# Designing a minibinder against archaeal elongation factor 1-beta

A phenylalanine on a loop is the most distinctive residue of this site on elongation factor 1-beta, from a Thermoproteota archaeon. The starting design, a helical minibinder of 91 residues, meets that ring and the strands nearby. All structures and binding effects here are computed, not measured, and may be mistaken.

Target sequence: MGRVLLEVVLYPESADVLDSVRSSLQSKLAEVAEIVDVSERPIAFGLSAIAVRLIVDESLGTEPVERVLGEISGLSSFNIERVTRVL

Starting binder: GPLTAEELERIVREILREMKEAARERGAEDEVRGAEAYERDPRVFARILFRNADRILRDPEVRERYPRLYRFLKSEDPAEVRARLERLAAQ

Modelled complex:
């Protein structure tokens, strides 16, 4: 079956919550996706965003991931930057 | 007089635009996307700026690279701005 790679970026509410956001993200996303990698993107002034690459079943779309990300405390927002079919 | 919520948000959006333009000039695509993301929630970004104001003001690159941000933080009392942001978040 078809699989898609999602590139998602999480923007925290402060630098202080970055580690807790990263931990929550990894545990919750593992329930709905295969985590390919997790990295930090420096933004400004000591603030970093968290970038994750995930593989999910194409038939499920992005909705399970969006639901899980919406449950994470300490996020200002998240963005799904790319959805690519894995052939 | 003291800044209204609308004035604060407008100024923070102008600062985010300044940051985005500077990042774009350097080819720093991740910083451009970050500035774009925080434009949707300028009150959150205002809090980030004021929690880090001392660090930001001490960074020699900030004055050169972000003159609008520098002038804003130099002109404001961080404690007063933080208190106002908390009151506005309660509305």
């Amino acid at each position: 079956m078809g699989r898609v790679l999602l590139e998602v970026v999480l923007y925290p509410e402060s630098a202080d919550v970055l580690d807790s956001v990263r931990s929550s993200l990894q545990s919750k996303l593992a329930e709905v996706a295969e985590i390919v990698d997790v990295s930090e993107r420096p933004i400004a002034f000591g603030l970093s965003a968290i970038a994750v690459r995930l593989i999910v079943d194409e038939s499920l779309g992005t909705e399970p991931v969006e639901r899980v990300l919406g449950e994470i405390s300490g996020l200002s927002s998240f963005n799904i930057e790319r959805v690519t079919r894995v052939l | 007089g003291p800044l209204t919520a609308e004035e604060l948000e407008r100024i923070v959006r102008e600062i985010l635009r300044e940051m985005k333009e500077a990042a774009r000039e350097r080819g720093a695509e991740d910083e451009v996307r970050g500035a774009e993301a925080y434009e949707r929630d300028p009150r959150v970004f205002a809090r980030i700026l004021f929690r880090n104001a001392d660090r930001i003001l001490r960074d020699p690159e900030v004055r050169e690279r972000y003159p609008r941000l520098y002038r804003f933080l130099k002109s404001e009392d961080p404690a007063e701005v933080r208190a106002r942001l908390e009151r506005l978040a309660a509305q």

The phenylalanine is target F45, initially surrounded by binder M19, L49, I56, V62, Y66 and L69. Each mutant is built on and compared with the baseline, the best design so far. Replacements always refer to the binder, and target residues are marked as such.

## 1. E31W

E31, in helix 2, rests against target I43. With tryptophan here, predicted affinity falls sharply. The mutant has no reliable pose, perhaps because the large ring cannot fit beside the target strand.

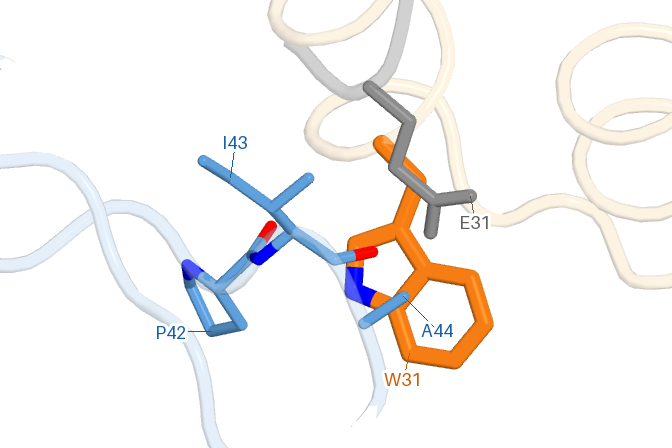
E31W near target P42, I43 and A44, with the old side chain gray, the new one orange and target residues blue. In every panel, a dashed line is a polar contact in that particular model; a bond that most other predictions lack is treated as absent in the text.

## 2. F45Y

The binder's own F45, in helix 3, only grazes target F45. Adding a hydroxyl is expected to hurt badly. No dependable complex emerges, possibly because a polar group sits poorly among the nonpolar side chains nearby.

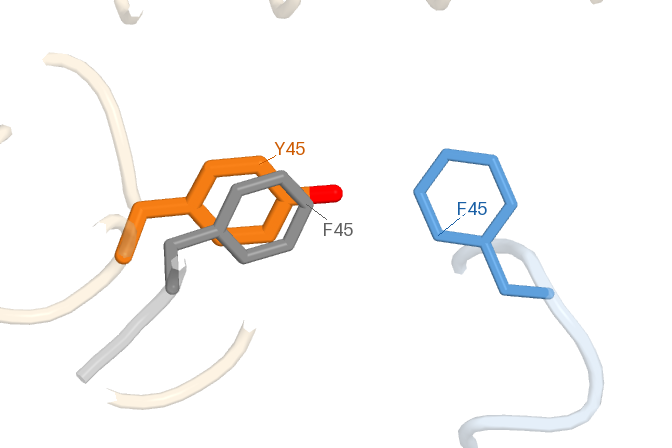
Binder replacement F45Y beside target F45.

## 3. A37Q

A37, in helix 2, lies against target Y11. Glutamine lowers predicted affinity. It keeps that contact and adds a hydrogen bond to target S77, which may not repay the cost of confining a longer, polar side chain.

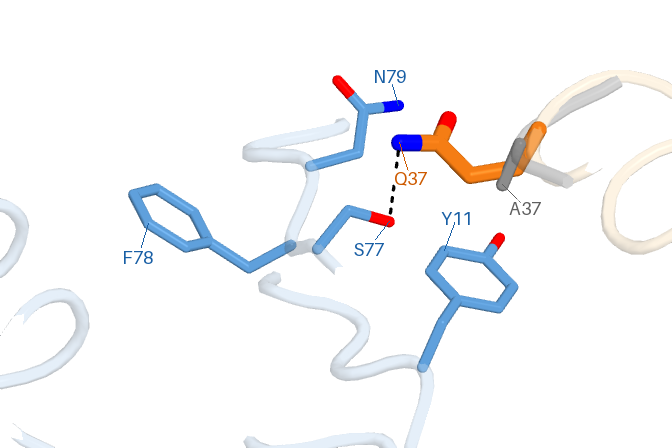
A37Q with target Y11, S77 and N79.

## 4. R33W

R33, in helix 2, forms a salt bridge with target E81 but sits near the like charge of target R41. Predicted affinity falls steeply with tryptophan. The ring settles on target V9 and R41, and the pose shifts. Binder D30 loses its salt bridge to target R41, and binder Y38 its hydrogen bond to the target P12 backbone. Together with the bridge to target E81, these losses probably outweigh the new packing.

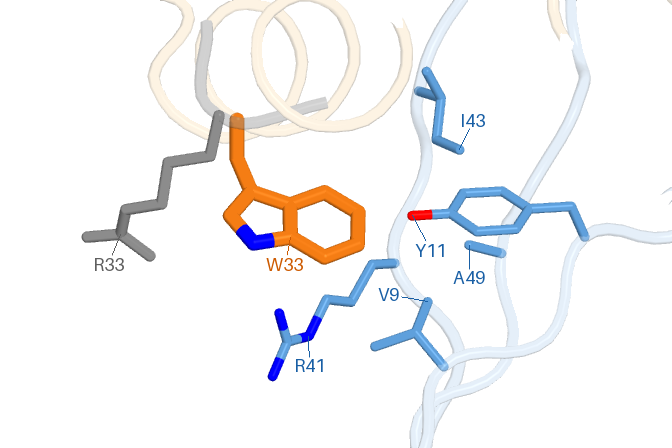
R33W with target V9 and R41, the old binder laid onto the new pose.

## 5. I56M

I56, in helix 3, packs against target F45. Methionine is expected to hurt. It still reaches the ring, but its flexible chain may fit less snugly than isoleucine.

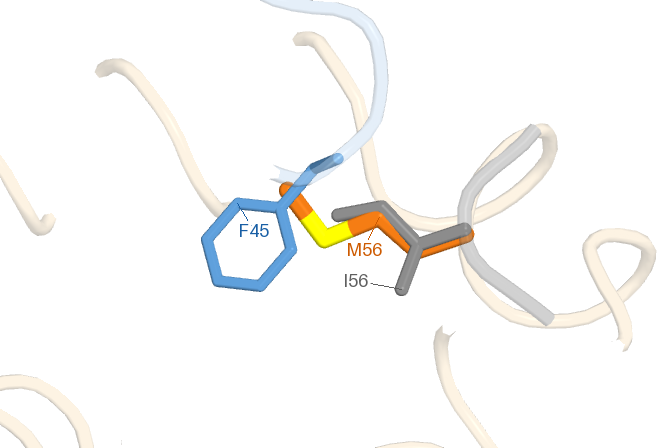
I56M beside target F45, the old binder laid onto the new pose.

## 6. Y38F/R40H/V44I

In helix 2, Y38 touches target Y11 and L47 and hydrogen-bonds to the target P12 backbone, while R40 brushes target S77. V44, in helix 3, contacts target E13. Predicted affinity falls for the trio.

In a shifted pose, F38 meets target Y11 and I43, I44 meets target Y11, and H40 has no lasting contact. Binder D30 and E31 also leave target R41 and I43. Removing the hydrogen-bonding hydroxyl of Y38 is a plausible cause, but is not tested alone.

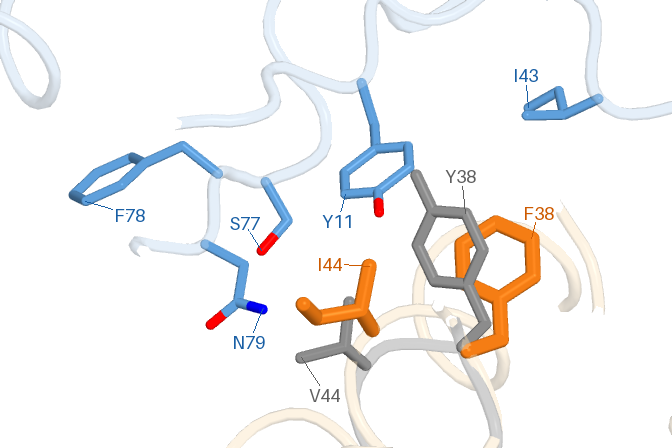
Y38F and V44I with target Y11, I43 and S77, the old binder laid onto the new pose.

## 7. D30Y/R40Q/L49G

D30, in helix 2, pairs with the charge of target R41, R40 skims target S77, and L49, in helix 3, contacts target F45. The combination is expected to hurt greatly, and its placement is uncertain. It removes both a salt bridge and a leucine beside the ring, and glycine may loosen the helix, so the blame cannot be assigned.

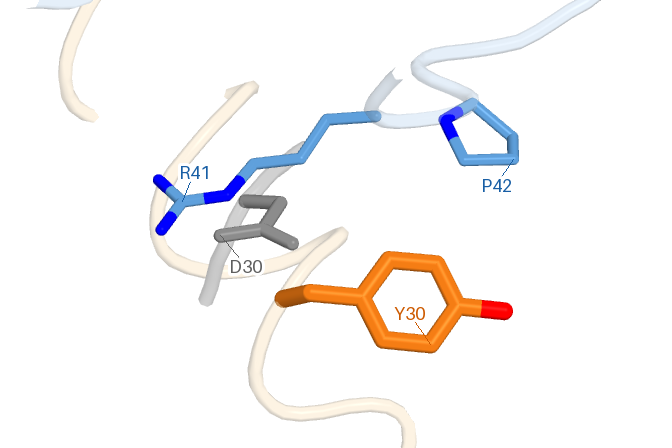
D30Y near target R41 and P42.

## 8. I56V

Valine trims one carbon from I56, which lies against target F45. Predicted affinity falls a long way. No convincing pose remains, suggesting sensitivity to even a small gap beside the ring.

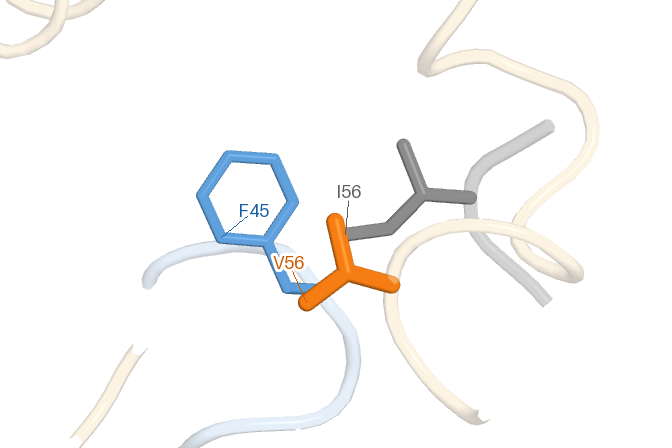
I56V beside target F45.

## 9. A5P/I48V/R65F

A5, in helix 1, and R65, in a loop, have no persistent target contact, while I48, in helix 3, touches target E13 and L47. The mutant shows a large fall in predicted affinity and cannot be placed reliably. Valine may thin the packing, though the other replacements could disturb the binder's fold.

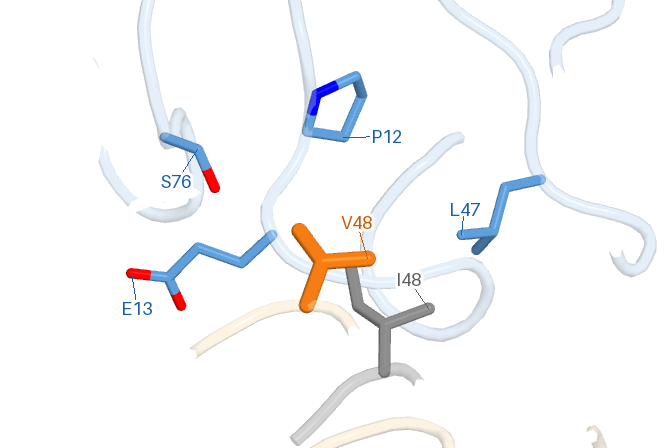
I48V with target P12, E13 and L47.

## 10. R33G/I48V/V62S

R33 bridges to target E81, I48 meets target E13 and L47, and V62, in a loop, contacts target F45. Changing all three is expected to hurt severely. The pose is again unresolved. I48V is shared with the previous mutant, but losing a charge pair or putting serine beside the ring could equally be responsible.

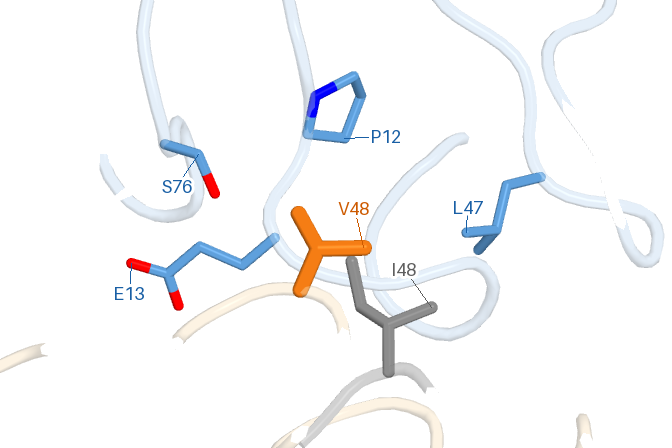
I48V among target E13, L47 and S76.

## 11. R40Y

R40 makes only glancing contact with target S77. With tyrosine, predicted affinity rises, and this mutant becomes the baseline.

Y40 packs against target N79 and the pose shifts. Binder M19 and A35 now reach target I43, which binder E31 largely leaves, and binder D30 trades its salt bridge with target R41 for contact with target P42. The gain may owe as much to this repacking as to the ring itself.

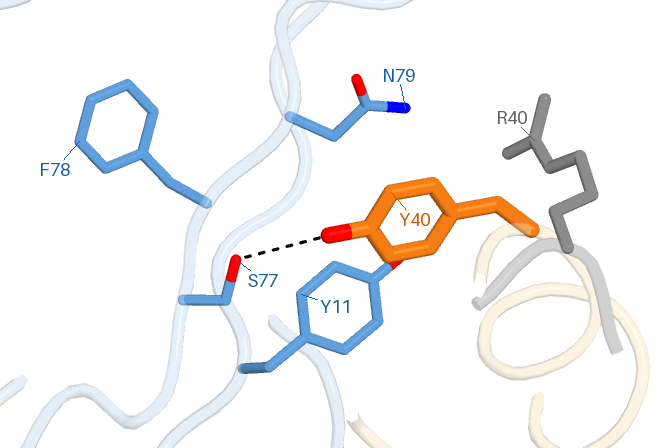
R40Y with target Y11, S77 and N79, the old binder laid onto the new pose.

## 12. E31Q/R47Y/R51K

E31 now just brushes target P42 and I43. In helix 3, R47 hydrogen-bonds to target S76, including its backbone, and R51 forms a salt bridge with target E13. These replacements are expected to help, and all three join Y40 in the baseline.

Q31 packs against target I43, Y47 rests on target S76, and K51 preserves the bridge. Binder N52 also gains contact with target L47. A neutral amide may suit a nonpolar neighbor better than a charge does, but no replacement can be credited individually.

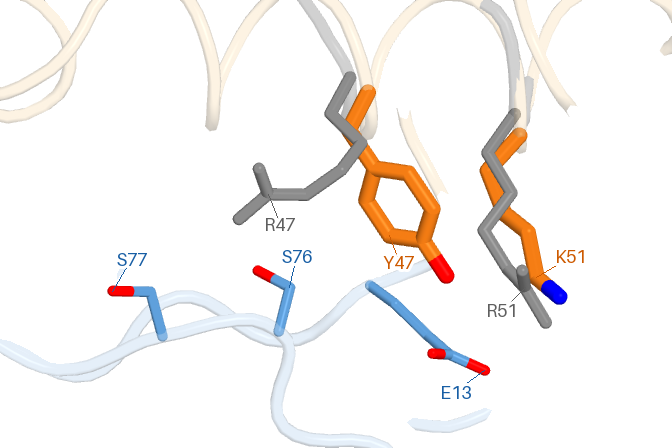
R47Y and R51K with target E13, S76 and S77.

## 13. D59E

D59, in the loop after helix 3, touches target F45. Predicted affinity holds about level with glutamate, so D59 stays. E59 keeps the contact, suggesting room for either length. Elsewhere, binder Y40 gains a hydrogen bond to target S77 and binder V44 loses contact with target Y11.

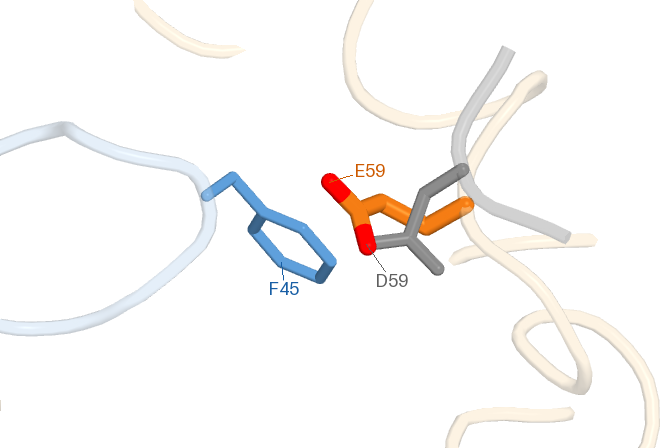
D59E beside target F45.

## 14. A35M/Y47H/N52F

A35, in helix 2, contacts target I43, and Y47 contacts target S76. N52, in helix 3, touches target S14 and L47 and hydrogen-bonds to the target E13 backbone. Predicted affinity falls heavily, with no trustworthy pose. Methionine and phenylalanine may crowd the interface, and phenylalanine cannot replace the hydrogen bond, but the effects are inseparable.

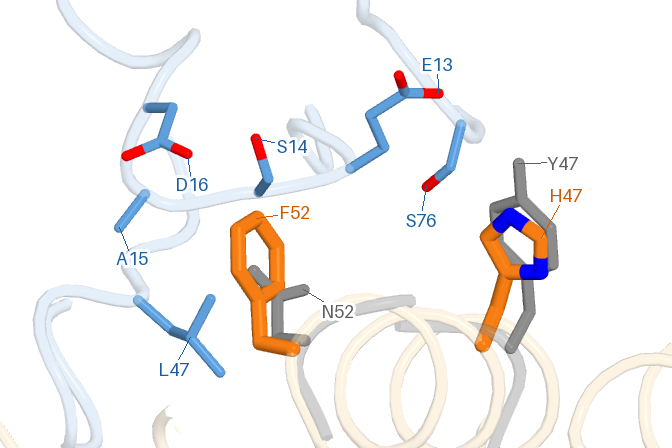
N52F and Y47H with target E13, S14, L47 and S76, the mutant laid onto the earlier design's pose.

## 15. I56L

Leucine keeps the size of I56, against target F45, but moves its branch. This is expected to hurt substantially. The complex no longer settles into a clear arrangement, so shape appears to matter as well as volume.

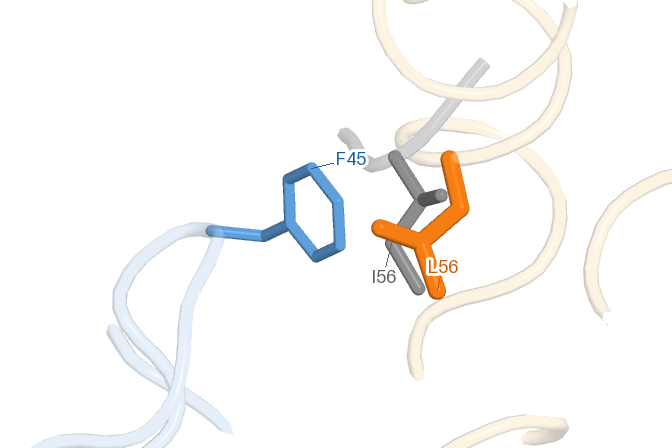
I56L beside target F45.

## 16. Q31V

Q31 lies against target I43. Valine brings a steep fall in predicted affinity. It still touches I43, so the contacts do not explain the loss, although valine's poor fit to helices may contribute.

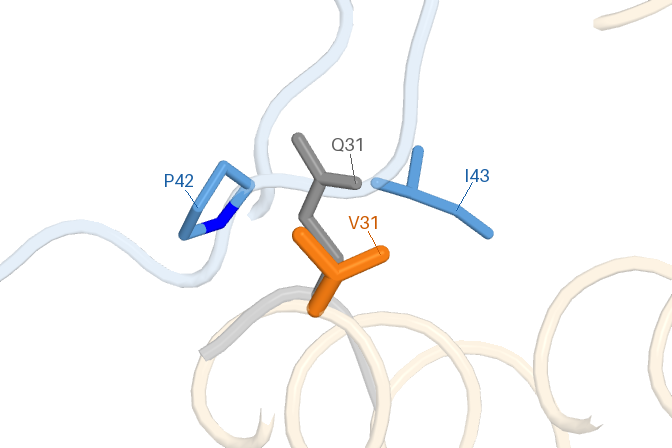
Q31V with target P42 and I43.

## 17. I56T

Threonine puts a smaller, polar side chain where I56 meets target F45. Predicted affinity falls, though less than with valine or leucine in their own comparisons. T56 retains the contact, and binder I48 gains one with target E13. Isoleucine seems to fit best, but why threonine costs less than valine is unexplained.

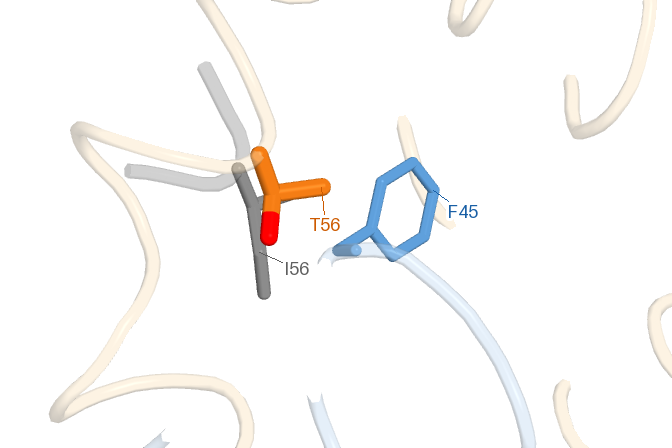
I56T beside target F45.

## 18. Y40R

Y40, now against target Y11 and N79, reverts to arginine. Predicted affinity is essentially unchanged, and the baseline keeps tyrosine.

R40 forms a salt bridge with target E81, which may offset the lost ring packing. Binder A37 and D41 gain contacts with target R41 and Y11, respectively, while binder R33 approaches the like charge of target R41 and binder N52 leaves target L47. Tyrosine's earlier advantage thus seems to depend on the surrounding residues.

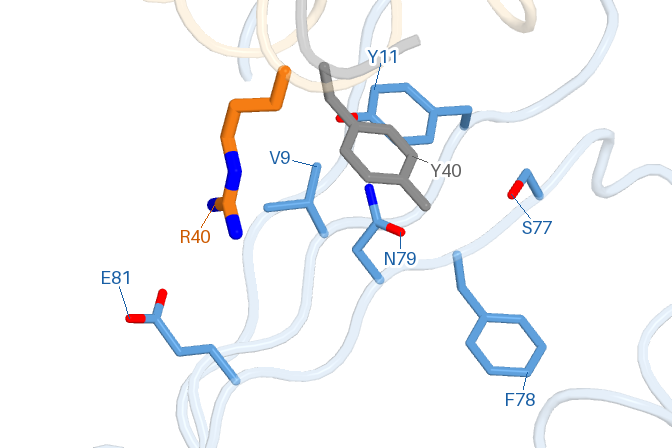
Y40R with target Y11, N79 and E81.

## What this target wants from a binder

The best design is mutant 12, carrying E31Q/R40Y/R47Y/R51K. Its predicted affinity is far above that of the start, and its interface is modelled with confidence.

Final binder: GPLTAEELERIVREILREMKEAARERGAEDQVRGAEAYEYDPRVFAYILFKNADRILRDPEVRERYPRLYRFLKSEDPAEVRARLERLAAQ

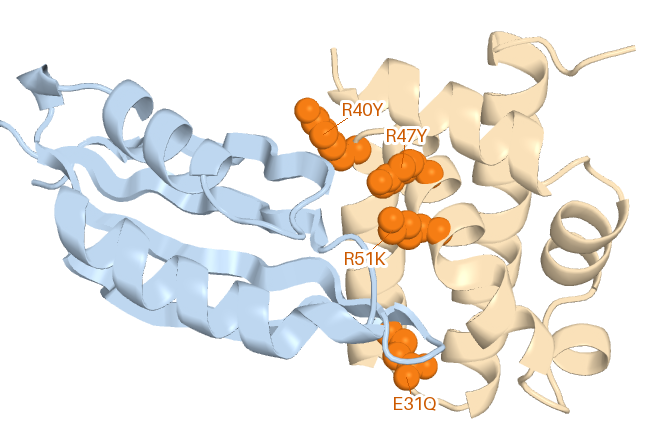
The final complex, with the target pale blue, the binder pale orange and side chains that differ from the start as orange spheres.

The predictions favor a close, mostly nonpolar pocket for target F45, formed by binder M19, I56, D59, V62, Y66 and L69. Isoleucine at 56 outperforms every alternative tried. Target I43 is covered by binder M19, Q31, A35, Y38 and F45, and target L47 by binder I48 and N52.

Binder A37, Y38, Y40 and V44 meet target Y11, with Y38 also hydrogen-bonding to the backbone of target S48 and A49. Position 40 accepts tyrosine or arginine in this setting. Along helix 3, the favored design places Y47 on target S76, N52 at the target E13 backbone, and positive K51 and R55 opposite target E13 and D16.

The predictions argue against tryptophan at binder positions 31 and 33, valine at 31, glutamine at 37 and tyrosine at 45. Cautions about changing Y38, I48 or N52 are less certain, since those residues are only replaced in combinations.